# Side-chain recognition between a minibinder and cysteine dioxygenase

The target is cysteine dioxygenase.

Target sequence: MTAITTAGTPGINRFTRSQLLRTAALFATDPDLERLVDLDAPERTWKRLDATDHLEIWLIGWPVGTSTGWHDHLDSEGAFLTVKGTLAEHSWSQRTAHERLLTEGEGRSFGSHHVHDVHNLGDTPALSVHVYSPALRGMTRYALLDGTLHATGVEKAGEQW

Starting minibinder: MPYNIREFRKALKKRFAEAGLEEASEEEILEIIRELMREFFSGEAPREEHVYILDYIALKYPGNPKAVRAAQRAKEEVNRIFDALER

Predicted starting complex, target first:
């Protein structure tokens, strides 16, 4: 199966993870993004850049030392790209954590139920664009206990977003 | 001057609403896309920026096959132009 949907199936398209990452890169070109969040806040700040049922795009500002915690995005696939600074992504697979550092212009795409924890472990604020398809319905939260991730709850999107 | 994707997004939404996306022909939608590309890119942007914005349009409107086809046709036009320039 390729990323191309035939003309006989309108309204059901499979967008590749590469297309999600390219969309993040597209939104990252906006020179005014940094003004939409507060990089000097004690916690992360967010701005929704676009939203339909099929595509949701967020800007996230990362003061030094902030992180997401371990989570997934349920059935949504996604991508994110670092606009400023450096972010560390820790992803969980094969019963262990894997680290990837993402500096300016670098990004990562991921499939459904991808479990990760994203940190600003650097010494300067960071900024990133995040894209999800379909739009986020929620996320599962996890705690790392004795070398194993344990689900701690499910958060629903929409009421706080 | 650099284009602003957030202004492009607003213009796209406005133009598609004005045309009535469900009633518009594929050719009308394609012409709207061409006009927006000319307005926001001024002819100096690299291939990748053109391609990325056209893919983004298709990602937003997957339930409208005329809009998806129009975006794909615009992308083919862009690629042909850049292929000819790059040889």
């Amino acid at each position: 199966m390729t990323a191309i949907t035939t003309a006989g199936t309108p309204g059901i398209n499979r967008f590749t993870r590469s297309q999600l990452l390219r969309t993040a890169a597209l939104f990252a070109t906006d020179p005014d993004l940094e003004r939409l969040v507060d990089l000097d806040a004690p916690e992360r700040t967010w701005k929704r850049l676009d939203a339909t049922d099929h595509l949701e795009i967020w800007l996230i500002g990362w003061p030094v030392g902030t992180s997401t915690g371990w989570h997934d995005h349920l059935d949504s696939e996604g991508a994110f790209l670092t606009v400023k600074g450096t972010l560390a992504e820790h992803s969980w697979s094969q019963r262990t954590a894997h680290e990837r550092l993402l500096t300016e212009g670098e990004g990562r795409s991921f499939g459904s139920h991808h479990v990760h924890d994203v940190h600003n472990l650097g010494d300067t604020p960071a900024l990133s664009v995040h894209v999800y398809s379909p739009a986020l319905r929620g996320m599962t939260r996890y705690a790392l206990l004795d070398g194993t991730l344990h689900a701690t709850g499910v958060e629903k999107a929409g009421e706080q977003w | 001057m650099p284009y602003n994707i957030r202004e492009f997004r607003k213009a796209l939404k406005k133009r598609f609403a004005e045309a009535g996306l469900e009633e518009a022909s594929e050719e009308e939608i394609l012409e709207i896309i061409r006009e927006l590309m000319r307005e926001f890119f001024s002819g100096e942007a690299p291939r990748e920026e053109h391609v990325y914005i056209l893919d983004y349009i298709a990602l937003k409107y997957p339930g409208n096959p005329k809009a998806v086809r129009a975006a794909q046709r615009a992308k083919e036009e862009v690629n042909r132009i850049f292929d000819a320039l790059e040889r």

All structures and effects on binding described here are inferred by computation, and none has been measured.

## Helix 3 and the surface around target D50 and L55

Trial 1 changes K to F at position 60, in helix 3 of the binder, where the lysine forms a salt bridge with target D50. The variant ranks worse than the parent sequence, meaning the best design so far, which is replaced only when a variant outranks it. No reliable bound arrangement emerges for F60. A phenyl ring cannot pair with a carboxylate, so the lost charge is a likely cause.

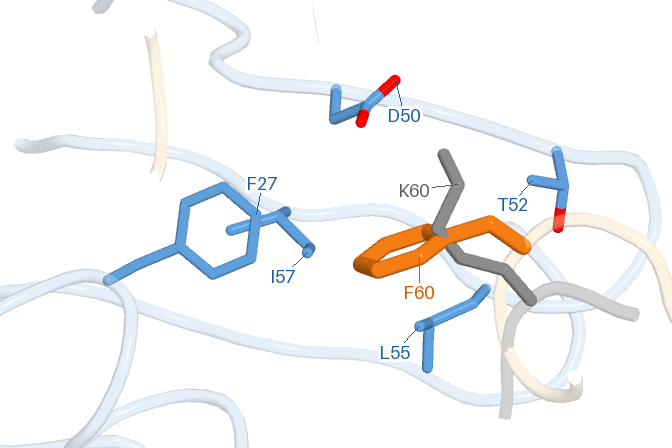
K to F at binder position 60, with the old side chain in gray, the new one in orange and target residues, including D50, T52 and L55, in blue. Only one of the repeated predictions is pictured each time, with dashes for its possible hydrogen bonds; only those that persist from model to model count as bonds in the text.

Trial 2 changes Y to F at position 56, one turn earlier on the same helix. The tyrosine rests against target L26, F27 and L55 and forms a hydrogen bond with target D50. The mutation is disfavored by the calculation, and the variant cannot be placed on the target with confidence. Since phenylalanine keeps the ring and lacks only the hydroxyl, the bond to D50 probably matters.

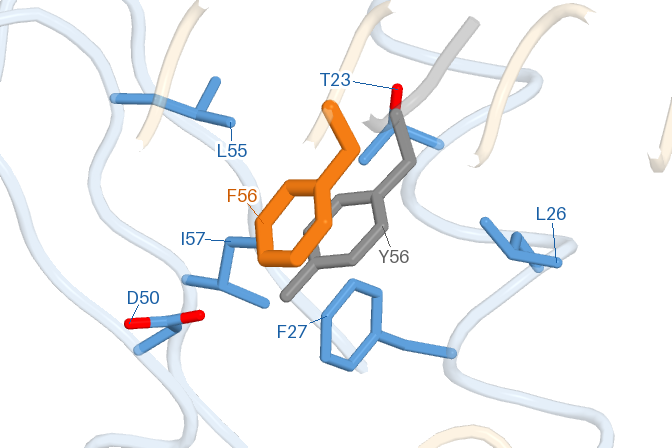
Y to F at binder position 56, beside target L26, F27, D50 and L55.

Trial 3 combines Y to M at position 56 with L to I at position 59. Y56 spans the nonpolar patch and target D50, while L59, also in helix 3, touches target F15, Q19 and L55. The pair ranks far worse and yields no dependable model of the complex. Methionine offers neither ring nor hydroxyl, but this trial cannot divide the loss between the mutations.

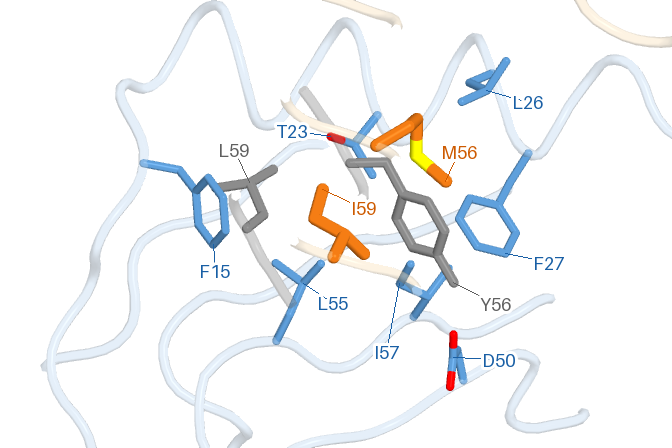
Y to M at binder position 56 and L to I at position 59, with target F15, L26, F27, D50 and L55.

Trial 4 makes L to I at position 59 alone, altering the side chain that meets target F15, Q19 and L55. It is computed to be strongly unfavorable, so this mutation could by itself account for the previous result. The new contacts are uncertain. Isoleucine is as large as leucine but branches nearer the backbone, which suggests that this site is sensitive to shape.

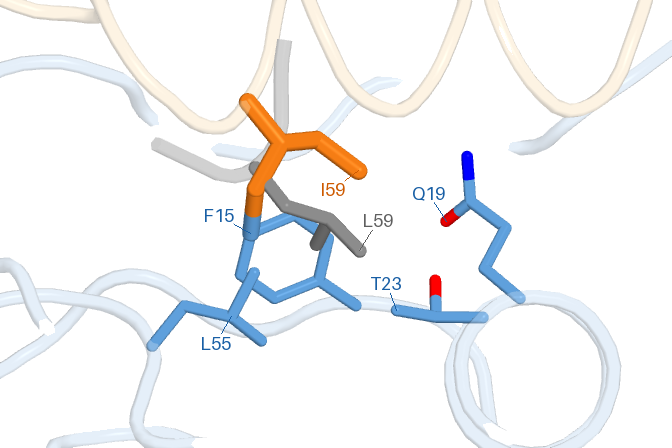
L to I at binder position 59, near target F15, Q19, T23 and L55.

## The target L26 patch and its acidic borders

Trial 5 pairs Y to F at position 3 with Y to W at position 56. Y3, in the binder's N-terminal loop, leans on target L26, which Y56 also touches along with F27, L55 and D50. The calculation strongly disfavors the combination and settles on no clear binding mode. Tryptophan may be too bulky here and cannot reproduce the tyrosine hydroxyl, although neither mutation is tested alone.

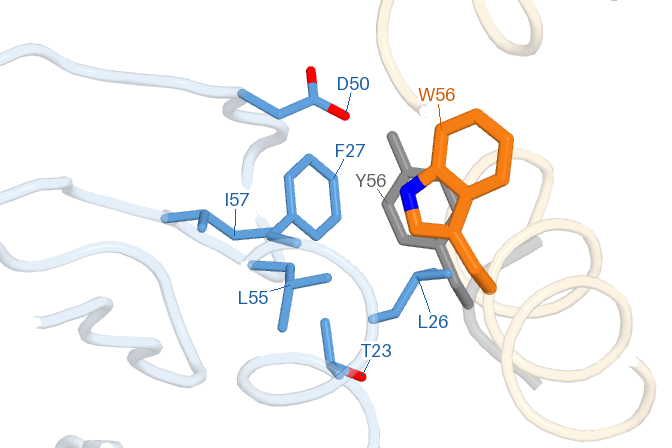
Y to W at binder position 56, among target L26, F27, D50 and L55.

Trial 6 changes R to V at position 6 and K to N at position 60. R6, in helix 1, forms salt bridges with target D30 and D32 and touches L36, while K60 pairs with target D50. The variant ranks far worse, and its position on the target is unresolved. Removing positive charge opposite both acidic regions is a plausible cause, with the share of each mutation unknown.

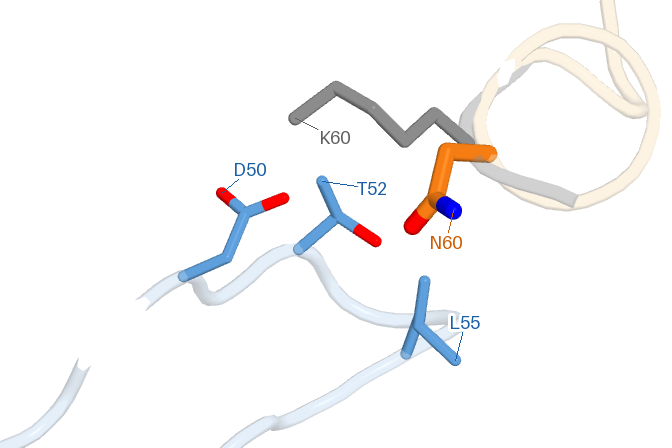
K to N at binder position 60, with the variant superposed on the parent's pose beside target D50, T52 and L55.

Trial 7 changes I to E at position 53, where helix 3 lies against target L26. This is computed to be highly unfavorable, and no trustworthy complex results. A carboxylate beside a leucine would probably give up water without gaining a polar partner, and the target's acidic residues may add repulsion.

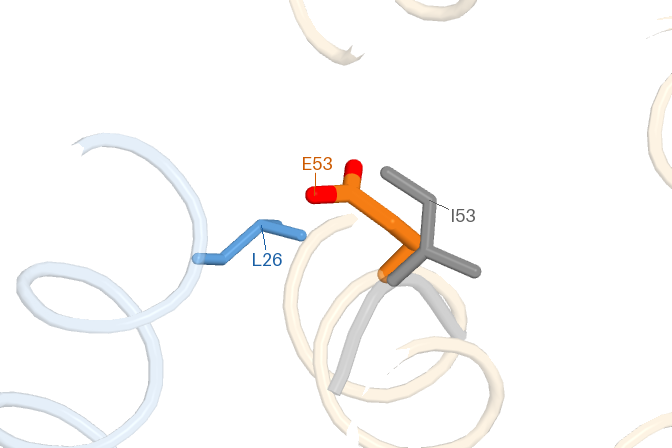
I to E at binder position 53, with the variant superposed on the parent's pose next to target L26.

## The loop after helix 3

Trial 8 changes P to Q at position 62, a loop residue in contact with target F15 and H54. The variant ranks far better and becomes the parent sequence. Q62 gives up F15, stays against H54 and forms a hydrogen bond with target S133. Hydrogen bonds also appear between binder D55 and target Q19, and between the backbone of binder K60 and target T52. The glutamine amide can reach a partner that proline cannot, and releasing the proline's backbone constraint may help the neighboring helix settle.

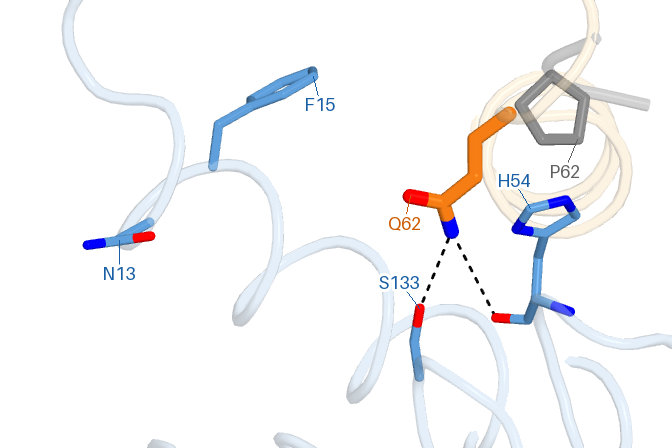
P to Q at binder position 62, with target N13, F15, H54 and S133.

## Helix 1 and the surface around target F27

Trial 9 changes I to T at position 5 in helix 1, where the isoleucine covers target L26 and F27. The mutation is disfavored by the calculation. T5 reaches only L26, while binder R9 gains contact with target F27 and loses its packing and salt bridge with D50. The smaller, more polar threonine seems to leave a gap that draws the arginine away from its partner.

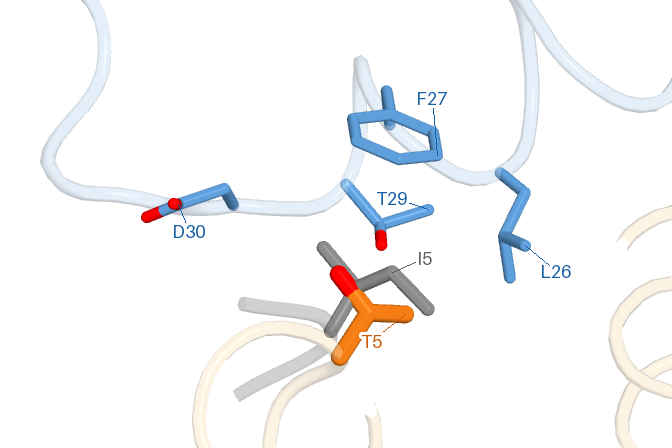
I to T at binder position 5, near target L26, F27, T29 and D30.

Trial 10 joins R to P at position 9 with I to M at position 53. R9, in helix 1, lies along target D50, forms a salt bridge with it and donates a hydrogen bond to the backbone of target L49. I53 touches target L26. Together the mutations rank far worse. M53 still meets L26, and P9 touches F27 and D50 without the arginine's polar bonds. Binder Y56 trades target L26 for I57, and the backbone bond from binder K60 to target T52 disappears. Proline, which can also distort a helix, is the likelier cause, but it is not isolated here.

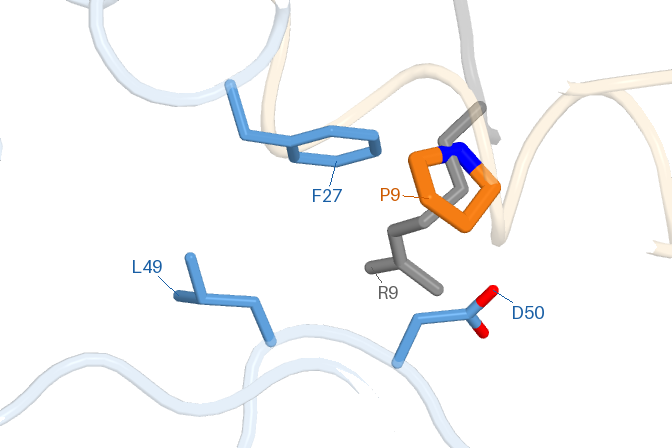
R to P at binder position 9, facing target F27, L49 and D50.

Trial 11 changes only R to H at position 9, replacing the same partner of target L49 and D50. The calculation strongly disfavors it and leaves the bound geometry in doubt. Histidine is shorter and mostly uncharged at neutral pH, so the result suggests that this position needs the reach and charge of arginine.

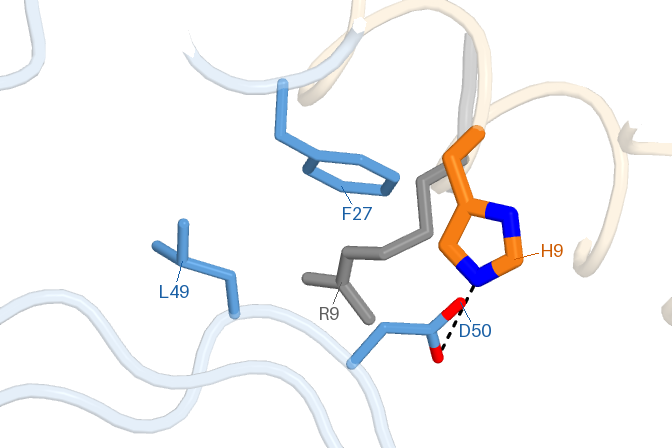
R to H at binder position 9, facing target F27, L49 and D50.

## The N-terminal loop and the edge near target R22

Trial 12 changes N to Y at position 4 and V to F at position 51. N4, in the loop, only grazes target D30, and V51, in helix 3, has no persistent contact with the target. The variant ranks far worse, with no well-defined placement. The parent's contacts do not explain so large a loss, and neither mutation can be singled out.

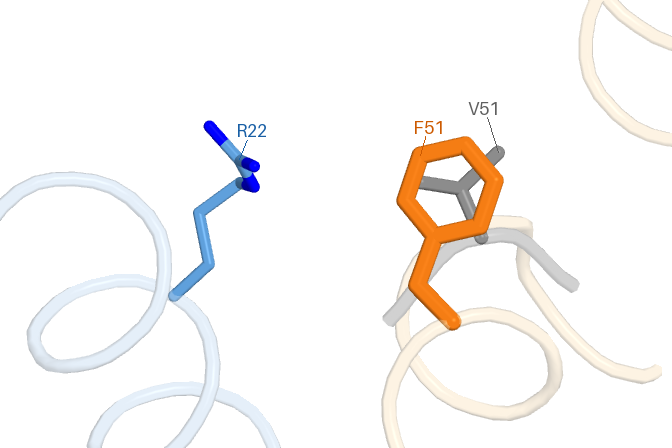
V to F at binder position 51, near target R22.

Trial 13 combines Y to F at position 3 with Y to Q at position 52. In the parent sequence, Y3 just brushes target L26, and Y52 in helix 3 rests on target R22. The pair is favored by the calculation, and both mutations are carried forward with Q62. F3 now sits against L26, and Q52 touches both R22 and L26. Binder R9 gains contact with target F27, as does binder V51 with R22, although binder K75 comes close to that like-charged arginine. Closer packing around L26 may explain the gain, which belongs to the mutations jointly. The tolerance of F3 here also hints that tryptophan is the main liability in trial 5.

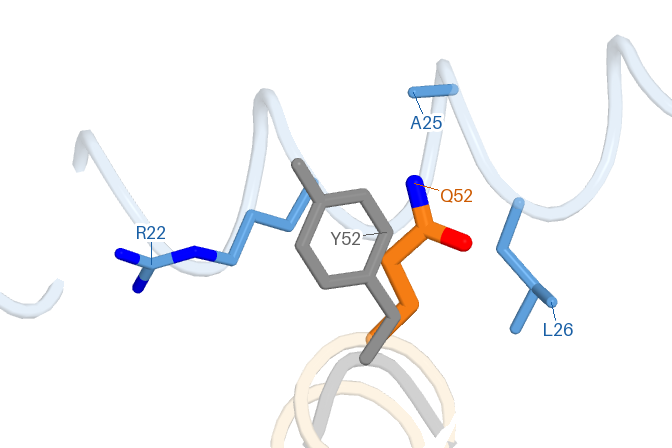
Y to Q at binder position 52, with target R22, A25 and L26.

## The contact face of helix 3

Trial 14 changes L to W at position 59, where the leucine now nestles among target Q19, L20 and L55. The mutation is computed to be strongly unfavorable. W59 lies against target F15 instead, and the binder shifts, separating its V51, Q52 and D55 from target R22, L26 and Q19, respectively. The indole appears too large for the site. Together with the isoleucine result, this points to a close fit around leucine.

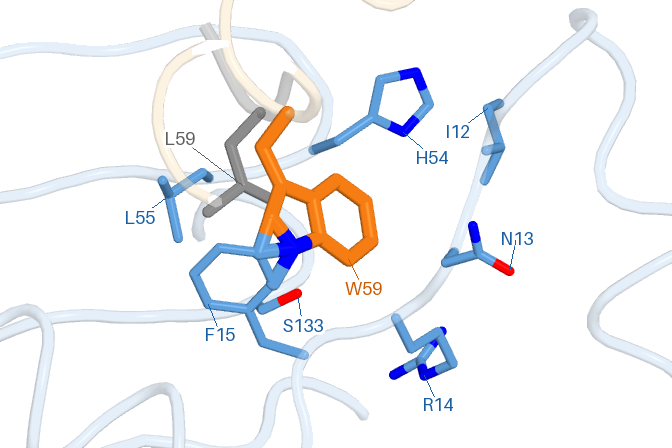
L to W at binder position 59, with target residues including F15, H54 and L55.

Trial 15 changes I to W at position 5 and K to R at position 60. I5 covers target L26 and F27, while K60 touches target T52 and D50 and forms a salt bridge with the latter. This variant ranks worse. W5 keeps the same partners, and R60 keeps the bridge, touches target T52 and L55 and bonds to T52 through its backbone. Binder K13 also gains a bridge to D50. However, binder F3, R6 and R9 lose their packing against target L26, D30 and D50, respectively. Added bulk may loosen the binder's N-terminal region, though either mutation could contribute.

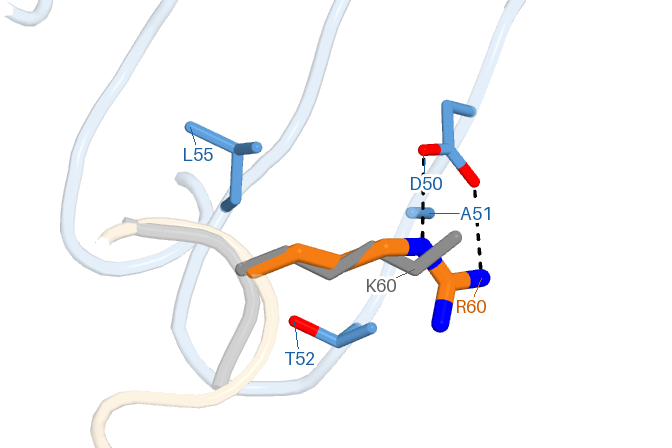
K to R at binder position 60, beside target D50, A51, T52 and L55.

Trial 16 changes D to H at position 55. The aspartate lies against target Q19, accepts a hydrogen bond from it and forms a salt bridge with target R22. The calculation disfavors the mutation. H55 preserves the interactions with Q19 but loses the bridge, and contacts lapse between binder V51 and target R22, binder Y56 and target T23, and binder R9 and target F27. Negative charge opposite R22 is probably what histidine fails to supply.

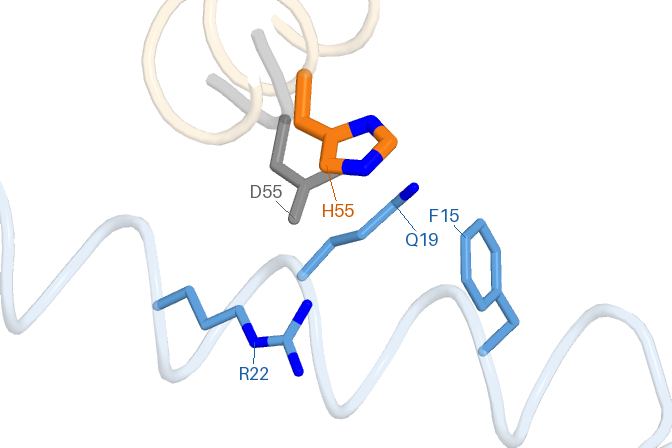
D to H at binder position 55, with target F15, Q19 and R22.

Trial 17 changes Y to L at position 56, whose ring now contacts target T23, L26, F27 and L55 while its hydroxyl bonds to D50. The variant ranks far worse. The binder moves to a different pose in which L56 meets target F15. Binder Q52 finds hydrogen bonds to target T23 and the Q19 backbone, but binder D55 loses its bridge to target R22. As with the other replacements at position 56, the likely lesson is that ring and hydroxyl together hold helix 3 in register.

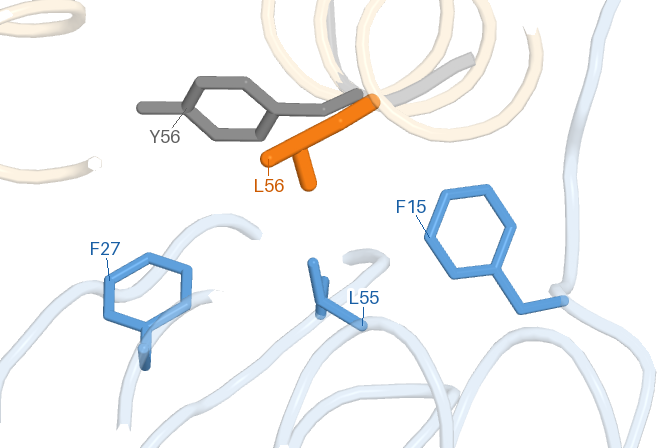
Y to L at binder position 56, with the parent binder superposed on the new pose beside target F15, F27 and L55.

Trial 18 changes I to A at position 53, shortening a side chain that rests on target L26. The mutation is computed to be favorable and is kept. A53 makes only glancing contact with L26, while binder I5 gains contact with target D30. These contacts do not fully explain the gain. Alanine suits a helix, and its small size may let the neighboring residues settle without introducing the charge that glutamate brings in trial 7.

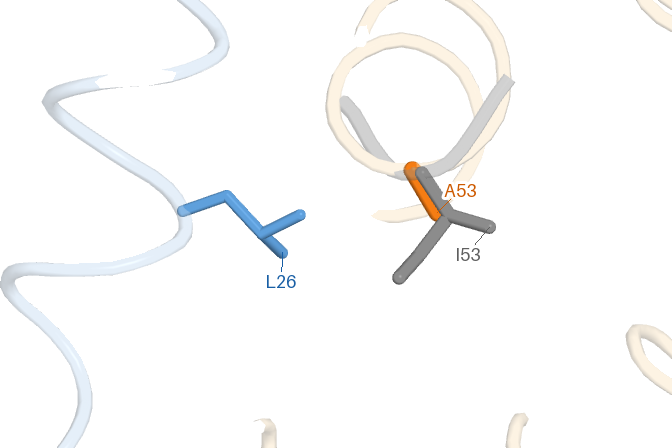
I to A at binder position 53, next to target L26.

## The interface as a whole

The best design of the series comes from trial 18. It carries Y to F at position 3, Y to Q at position 52, I to A at position 53 and P to Q at position 62. It ranks far better than the starting minibinder, and its interface is predicted with confidence.

Final sequence: MPFNIREFRKALKKRFAEAGLEEASEEEILEIIRELMREFFSGEAPREEHVQALDYIALKYQGNPKAVRAAQRAKEEVNRIFDALER

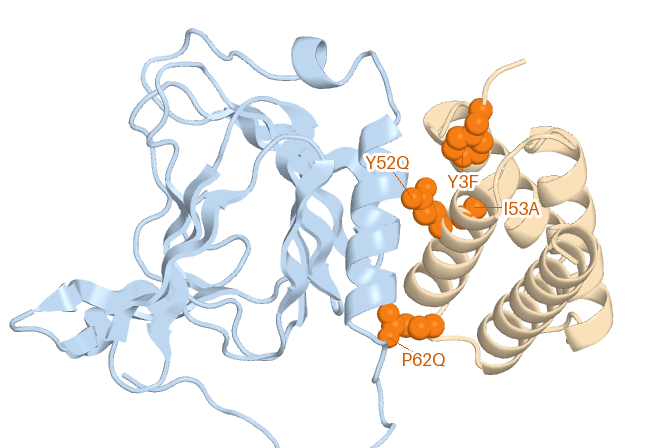
The whole final complex, with the target in pale blue, the binder in pale orange and the side chains that differ from the start as orange spheres.

The predictions favor a binder that covers the nonpolar surface of target L26, F27 and L55 with closely fitting side chains. Tyrosine at binder position 56 is central, joining that surface to a hydrogen bond with target D50. Leucine at 59 and isoleucine at 5 extend the packing on either side. Around this core, the preferred charges complement the target's: binder R9 and K60 face D50, binder R6 faces D30 and D32, and binder D55 and E48 face R22.

At the margins, the calculation favors glutamine at binder position 62, where it can form hydrogen bonds with target S133 and the H54 backbone, and a small, uncharged alanine at 53. Phenylalanine at 3 and glutamine at 52 are favored as a pair. The predictions argue against replacing Y56, changing the branching or bulk of L59, putting a smaller polar residue at position 5, placing an acid at 53, or removing the charges at 9, 55 and 60.